The target is gamma-butyrobetaine hydroxylase-like N-terminal domain-containing protein.

Target sequence: MQTPTNINLNKVKTLLTITFDKIDYPLSAEYLRVYSPSAEVVGHGKGQEILQLNKKNVTILRIQPTGNYAVILFFSDNHDSGIYSWSHLHKLALNHDKLWHKYLQRLKDAGHTYPQL

Starting nanobody, numbered sequentially along the chain: QVQLQESGGGLVQAGGSLRLSCAASGSILSKANVGWYRQAPGKQRELVAHSTRYGSTEYADSVKGRFTISRDNAKNTVYLQMNSLKPEDTAVYYCNAIYAESTTTIKIYWGQGTQVTVSS

Nothing here is measured in a lab: every structure and every effect is a computational prediction.

The first trial makes three swaps in the binder, H50K in CDR2 and I106W and K107H in CDR3. Their predicted association with the target is strongly disfavored relative to the parent sequence, the best design so far, which stays unchanged. In the parent, H50 rests against target G67 and N68, and K107 hydrogen-bonds to target N6. I106 pairs its backbone with target I7 and nestles among target I7, I63 and P65. The variant has no reliable modelled position on the target. Tryptophan may be too bulky for that nonpolar patch, but any of the swaps could be responsible.

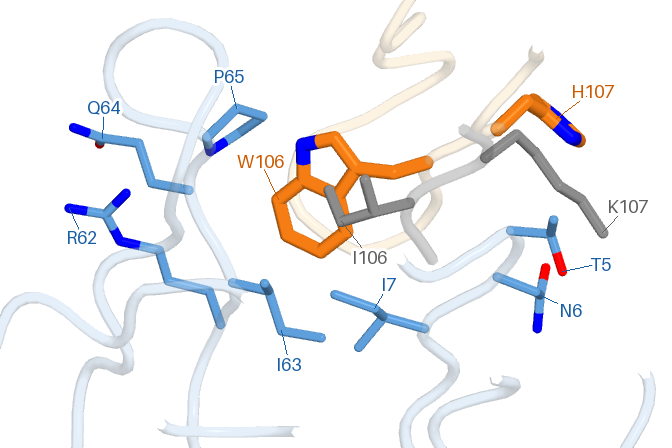
I106W and K107H laid onto the parent's pose near target N6, I7, I63 and P65, with old side chains gray, new ones orange and target residues blue. Each close-up shows one of several predicted models, with close polar atoms joined by dashes; some don't hold up in repeat predictions, and the text doesn't count them.

Trial 2 combines G35S in CDR1 with I106S. Relative to the parent sequence, the pair seems to strongly disfavor the modelled complex, and is dropped. Again, no dependable binding arrangement emerges. Binder G35 only grazes target N68, and serine adds a side chain where there was none. At 106, a small polar serine would leave target I7, I63 and P65 without their hydrocarbon partner, a plausible though unisolated cause.

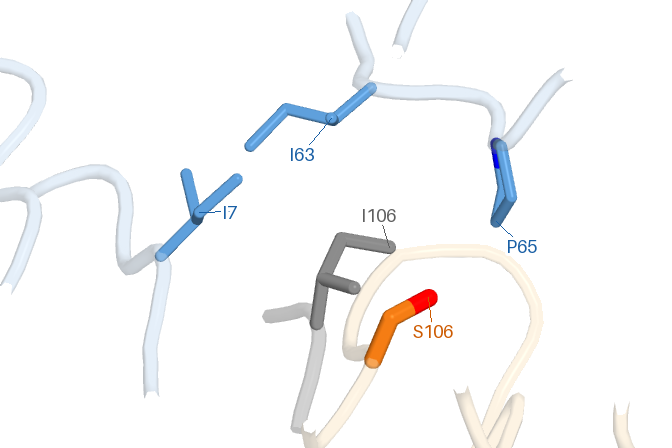
I106S overlaid on the parent's pose beside target I7, I63 and P65.

Trial 3 makes a single CDR3 swap, N96Q. For this variant, we'd expect stronger binding than the parent's, and it becomes the parent sequence. Binder N96 hydrogen-bonds to target N68, whereas the longer glutamine only brushes target T3 and N68. Binder I98 also loses its packing against target W86, and binder I108 its packing against target I7. These losses do not explain the gain, but they suggest that the hydrogen bond from position 96 is dispensable.

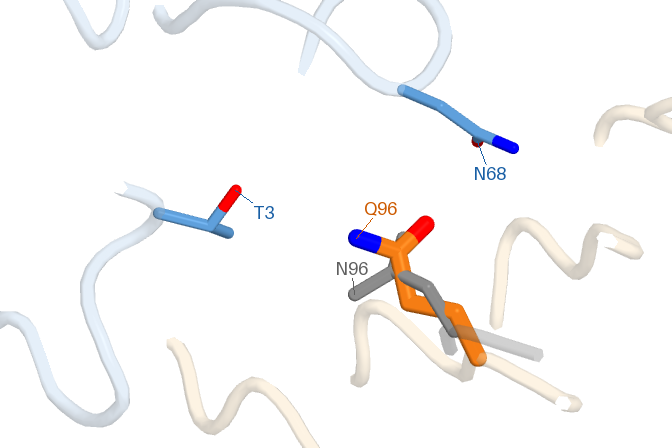
N96Q with target T3 and N68.

Trial 4 brings T104L, I106S and I108Q, all in CDR3. Predicted binding under these swaps is severely impaired, so the parent stands. The original residues pair their backbones with target L9, I7 and T5, respectively, as neighboring strands do in a β-sheet. Their side chains cover target L9, I63, P65, P4 and T5. The variant cannot be placed on the target with confidence. I106S has now appeared in two such variants, which casts suspicion on it without proving the case.

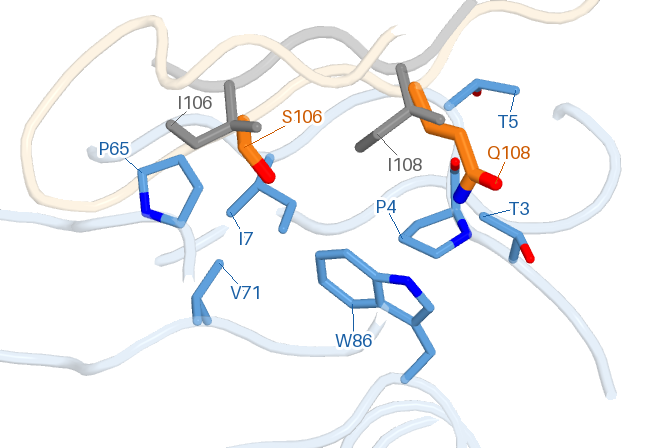
I106S and I108Q superimposed on the parent's pose near target P4, T5, I7 and P65.

Trial 5 tests T103V in CDR3. If the binder takes on this swap, its engagement with the target is predicted to be impaired, and T103 is retained. Both residues make a backbone hydrogen bond with target I63, and valine adds packing against target R62. Since valine is nearly threonine's shape, with a methyl in place of the hydroxyl, the result suggests that the hydroxyl is useful here, although no target contact shows why.

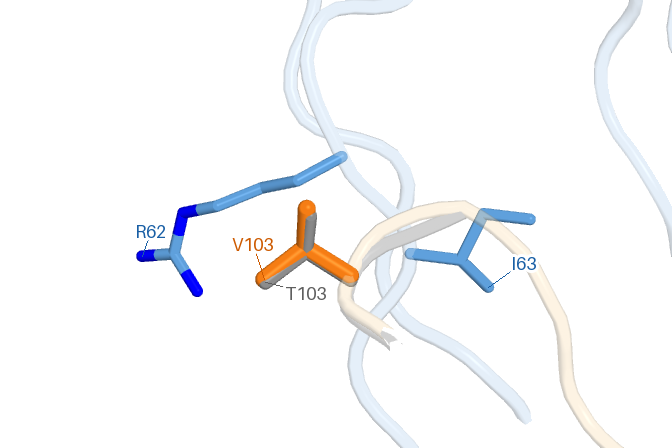
T103V next to target R62 and I63.

Trial 6 tries I106V. Versus the parent sequence, this variant is predicted to be an equally good binder, and it is not carried forward. Valine keeps the backbone bond to target I7 and the packing against target I63 and P65. Both side chains are nonpolar and β-branched, a shape that suits an extended strand, so isoleucine's extra carbon appears unnecessary.

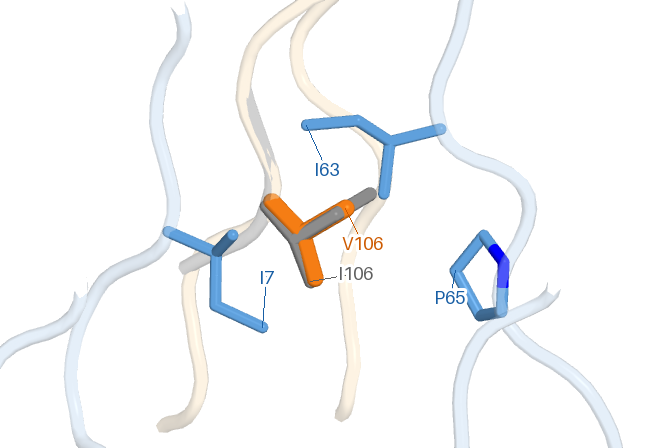
I106V among target I7, I63 and P65.

Trial 7 joins V34S in CDR1 with Q96T and T105L in CDR3. For the binder carrying them, the computed association is on par with the parent's, and the parent remains. Position 34 gives up a backbone hydrogen bond to target N68, while binder N33 gains one. T96 stays at the fringe of that same target residue, and L105 replaces a hydrogen bond to target N8 with packing. In the framework, binder Y37 gains a hydrogen bond to target W86 and binder L47 meets target Y69. Gains and losses may simply balance.

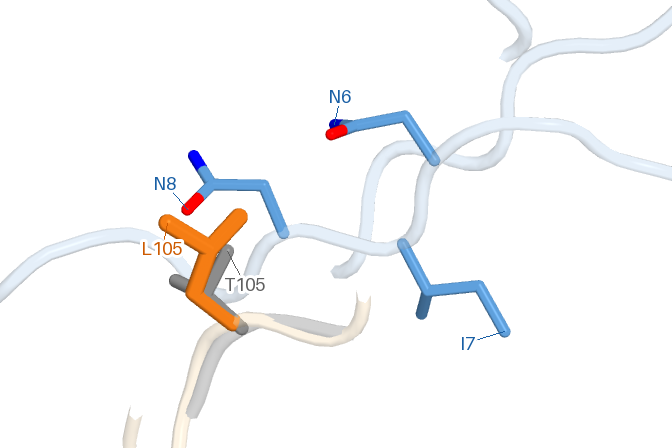
T105L alongside target N6, I7 and N8.

Trial 8 makes the CDR3 swaps Q96D, I98L and I106V. Relative to the parent sequence, they seem to favor complex formation in the prediction, and all three are carried forward. D96 restores a hydrogen bond to target N68, whose amide can donate to a carboxylate. L98 keeps isoleucine's contacts with target P65 and N68 and also reaches the ring of target W86, while V106 preserves its predecessor's contacts. Binder N33 gains a backbone bond to target N68, and binder L47 gains packing on target Y69. Because I106V alone was neutral, the benefit probably comes from 96, 98 or both.

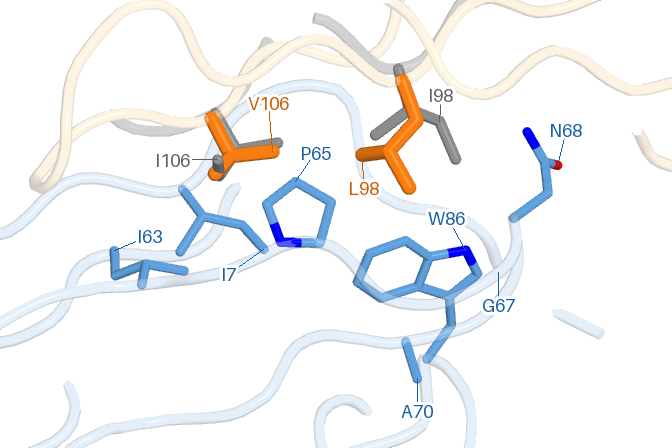
I98L and I106V near target I7, I63, P65, N68 and W86.

Trial 9 pairs A100Y with T103I in CDR3. We'd expect this variant to bind far more weakly than the parent, and it is set aside. Y100 keeps alanine's contact with target P65 and adds a hydrogen bond to the backbone of target I63. I103 retains its own backbone bond there and leans on target R62. The added contacts do not account for the decline. Losing the hydroxyl at 103 may hurt, as with T103V, and tyrosine may be awkwardly large at 100.

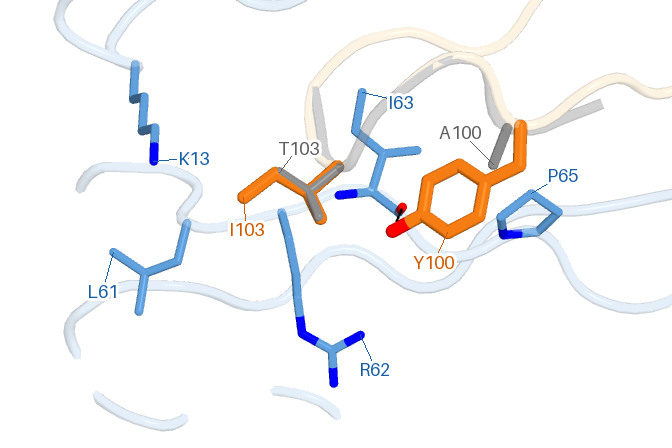
A100Y and T103I by target R62, I63 and P65.

Trial 10 tests I108Q alone. Predicted binding to the target is preserved, and the parent keeps I108. Glutamine maintains the backbone pairing with target T5 but gives up packing on target P4 and T5. Instead, it lies against target W86 and hydrogen-bonds to both that residue and the backbone of target N68. Nearby, binder N33 and Y37 each lose a bond to target N68, while binder A49 gains one. A neutral polar side chain can apparently pay its way here, making I108Q a less likely culprit in trial 4.

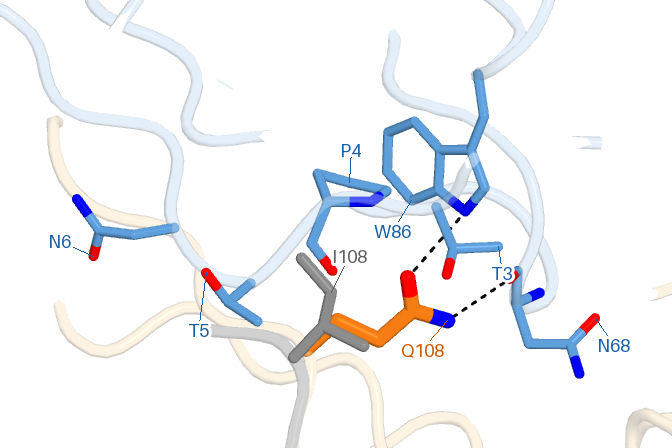
I108Q with target P4, T5, N68 and W86.

Trial 11 combines V34I with I108V. With these swaps, the binder's modelled engagement will likely be impaired, so neither is kept. Position 34 remains in only glancing contact with target N68. V108 keeps isoleucine's backbone bond to target T5 and its packing on target P4 and T5, and binder Y37 adds contact with target M1. The contacts offer no clear explanation. Valine might fill its site less fully, or the larger I34 might disturb the nanobody's own packing.

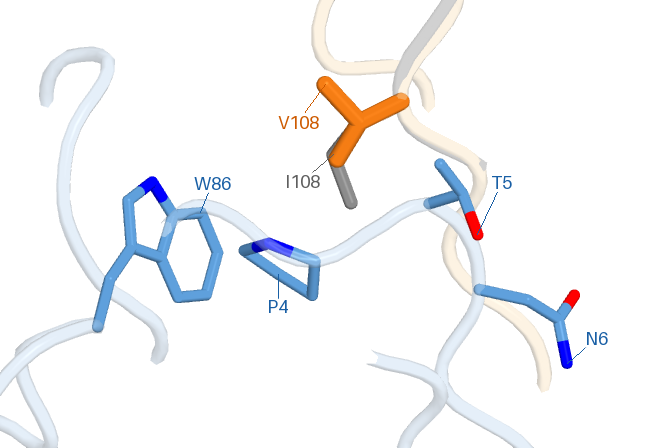
I108V near target P4, T5 and W86.

Trial 12 introduces G35N. Versus the parent sequence, this variant is predicted to be much the weaker binder, and glycine stays. Asparagine presses against target N68, which glycine scarcely reaches, and binder H50 gains a hydrogen bond to that residue. However, binder N33 loses its hydrogen bond and packing with target G67, along with its backbone bond to target N68. The likely lesson is that glycine leaves room for this target loop to settle against the binder. That would also fit the G35S variant.

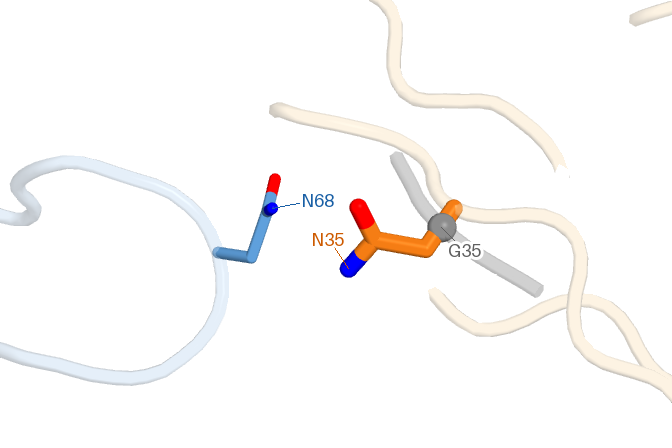
G35N beside target N68.

Trial 13 makes L98Q and T103D. Their computed association with the target is heavily disfavored relative to the parent's, and both are discarded. Q98 hydrogen-bonds to the backbone of target N68 but abandons leucine's packing on target P65 and W86. D103 keeps the backbone bond to target I63 and rests against target R62, yet the opposite charges bring no evident rescue. Binder N33 also loses part of its hold on target G67 and N68. Uncovering two nonpolar rings is a plausible cost, though the swaps cannot be separated.

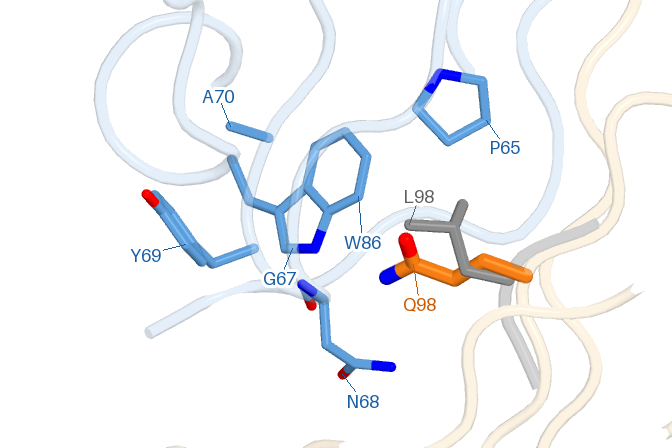
L98Q near target P65, N68 and W86.

Trial 14 combines T52W in CDR2 with A100Q and K107L. Relative to the parent sequence, the set seems to sharply disfavor the predicted complex, and the parent is retained. W52 lies against target G67, which threonine hardly reaches, while binder N33 loses its packing and hydrogen bond there, as though displaced. Q100, like Y100 earlier, adds a bond to the backbone of target I63. L107 still touches target N6 but cannot supply lysine's hydrogen bond. Crowding around target G67 is one possible cause among several.

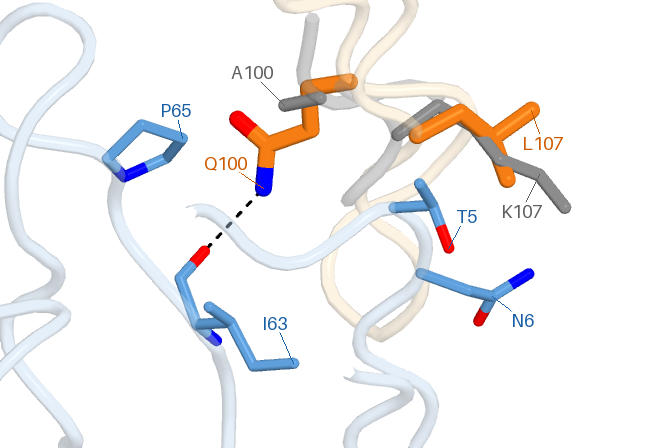
A100Q and K107L with target N6, I63 and P65.

Trial 15 tests I108R. For this variant, we'd expect much weaker binding than the parent's, so I108 remains. Arginine keeps the backbone bond and packing with target T5, but leaves target P4 to touch and hydrogen-bond with target T3. Binder N33 and Y37 each lose a hydrogen bond to target N68, and binder L47 parts from target Y69. Since glutamine is tolerated here, polarity alone is unlikely to be the problem; arginine's length or charge is a better suspect.

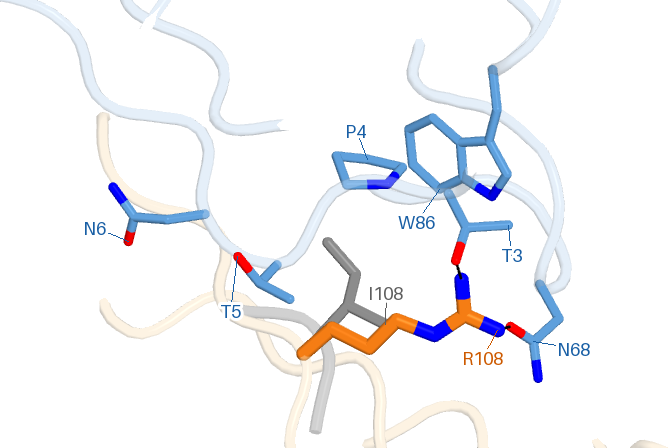
I108R among target T3, P4, T5 and W86.

Trial 16 pairs I28S in CDR1 with H50Y. Binding under these swaps is predicted to improve, and the variant becomes the parent sequence. Neither residue at 28 has a lasting contact with the target. Y50 covers target G67, N68 and Y69, just as histidine does, while binder L98 loses its packing on target N68. The larger ring may fit the loop more snugly, but the contacts do not show this, and an indirect effect of S28 remains possible.

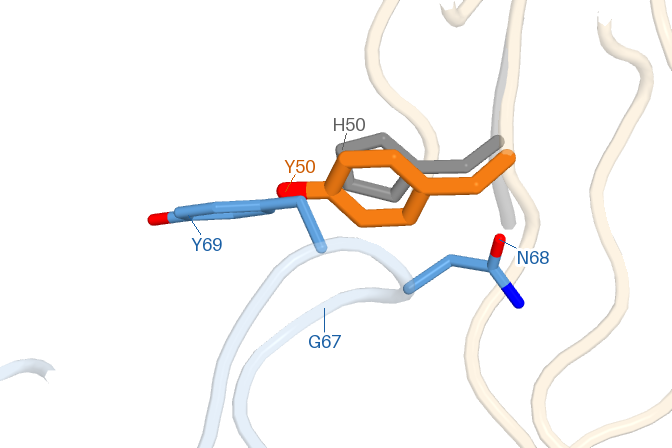
H50Y against target G67, N68 and Y69.

Trial 17 brings N33M in CDR1 together with T103I and V106F. If the binder takes these on, its engagement is predicted to be badly impaired, and none is adopted. M33 merely rests on target N68, forfeiting asparagine's hydrogen bonds with target G67 and N68. I103 loses steady contact altogether, including the backbone bond to target I63. F106 stays paired with target I7 and touches target P65 as well as I63, but binder A100 loses target P65 and binder Y50 loses target Y69. The bulky ring may unseat its neighbors, although either other swap could suffice.

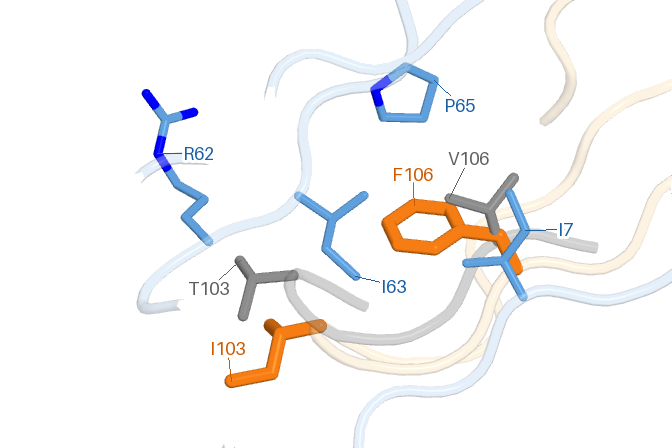
T103I and V106F near target I7, R62, I63 and P65.

Trial 18 combines Y50S with T105M. Versus the parent sequence, this variant is expected to be an equally good binder, and the parent stands. S50 trades packing on target G67 and N68 for a hydrogen bond to the latter, while still touching target Y69. M105 lies against target N8, which threonine only skims in this parent. Binder Y37, R45 and E58 gain hydrogen bonds to target W86, T3 and Y69, respectively, while binder N33 and Y37 each lose one to target N68. In this combination, at least, position 50 does not need a ring.

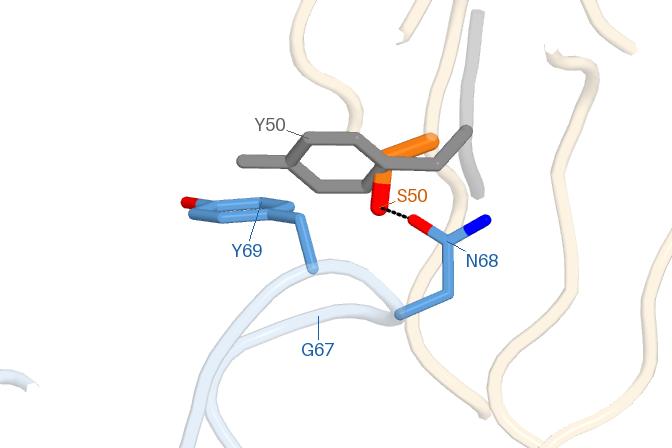
Y50S with target G67, N68 and Y69.

The best design overall comes from trial 16. It differs from the start by I28S, H50Y, N96D, I98L and I106V, and is predicted to bind far better, with a confidently modelled interface.

Final sequence: QVQLQESGGGLVQAGGSLRLSCAASGSSLSKANVGWYRQAPGKQRELVAYSTRYGSTEYADSVKGRFTISRDNAKNTVYLQMNSLKPEDTAVYYCDALYAESTTTVKIYWGQGTQVTVSS

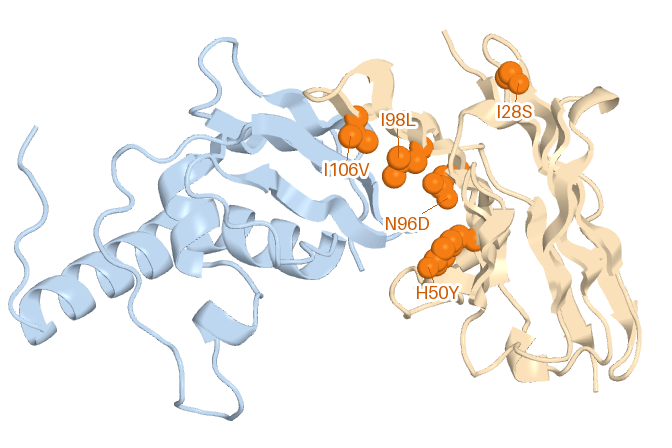
The whole final complex, with the target pale blue, the binder pale orange and the side chains that differ from the start as orange spheres.

The predictions favor a binder whose CDR3 lies along the target like an added strand, with the backbones of binder 104, 106 and 108 paired to target L9, I7 and T5, and binder 103 to target I63. Position 106 suits a compact nonpolar residue, valine or isoleucine, facing target I63. Position 108 accepts isoleucine or glutamine, but not arginine. Threonine is preferred at 103, while 105 appears tolerant. Leucine at binder 98 covers target P65 and W86, and alanine at 100 touches target P65. Larger residues at 100, and serine or aromatic residues at 106, appear only in strongly disfavored combinations, so they warrant caution.

The other anchor is the target loop from G67 to Y69. Here the predictions favor N33 and Y37 as the binder's hydrogen-bonding partners and glycine at 35 to leave room. The best design also offers D96 to target N68 and lays Y50 across the loop, though neither contact appears indispensable. The main thing to avoid is crowding this loop or disturbing the strand for the sake of an extra contact, since added packing and hydrogen bonds often accompany weaker predicted binding.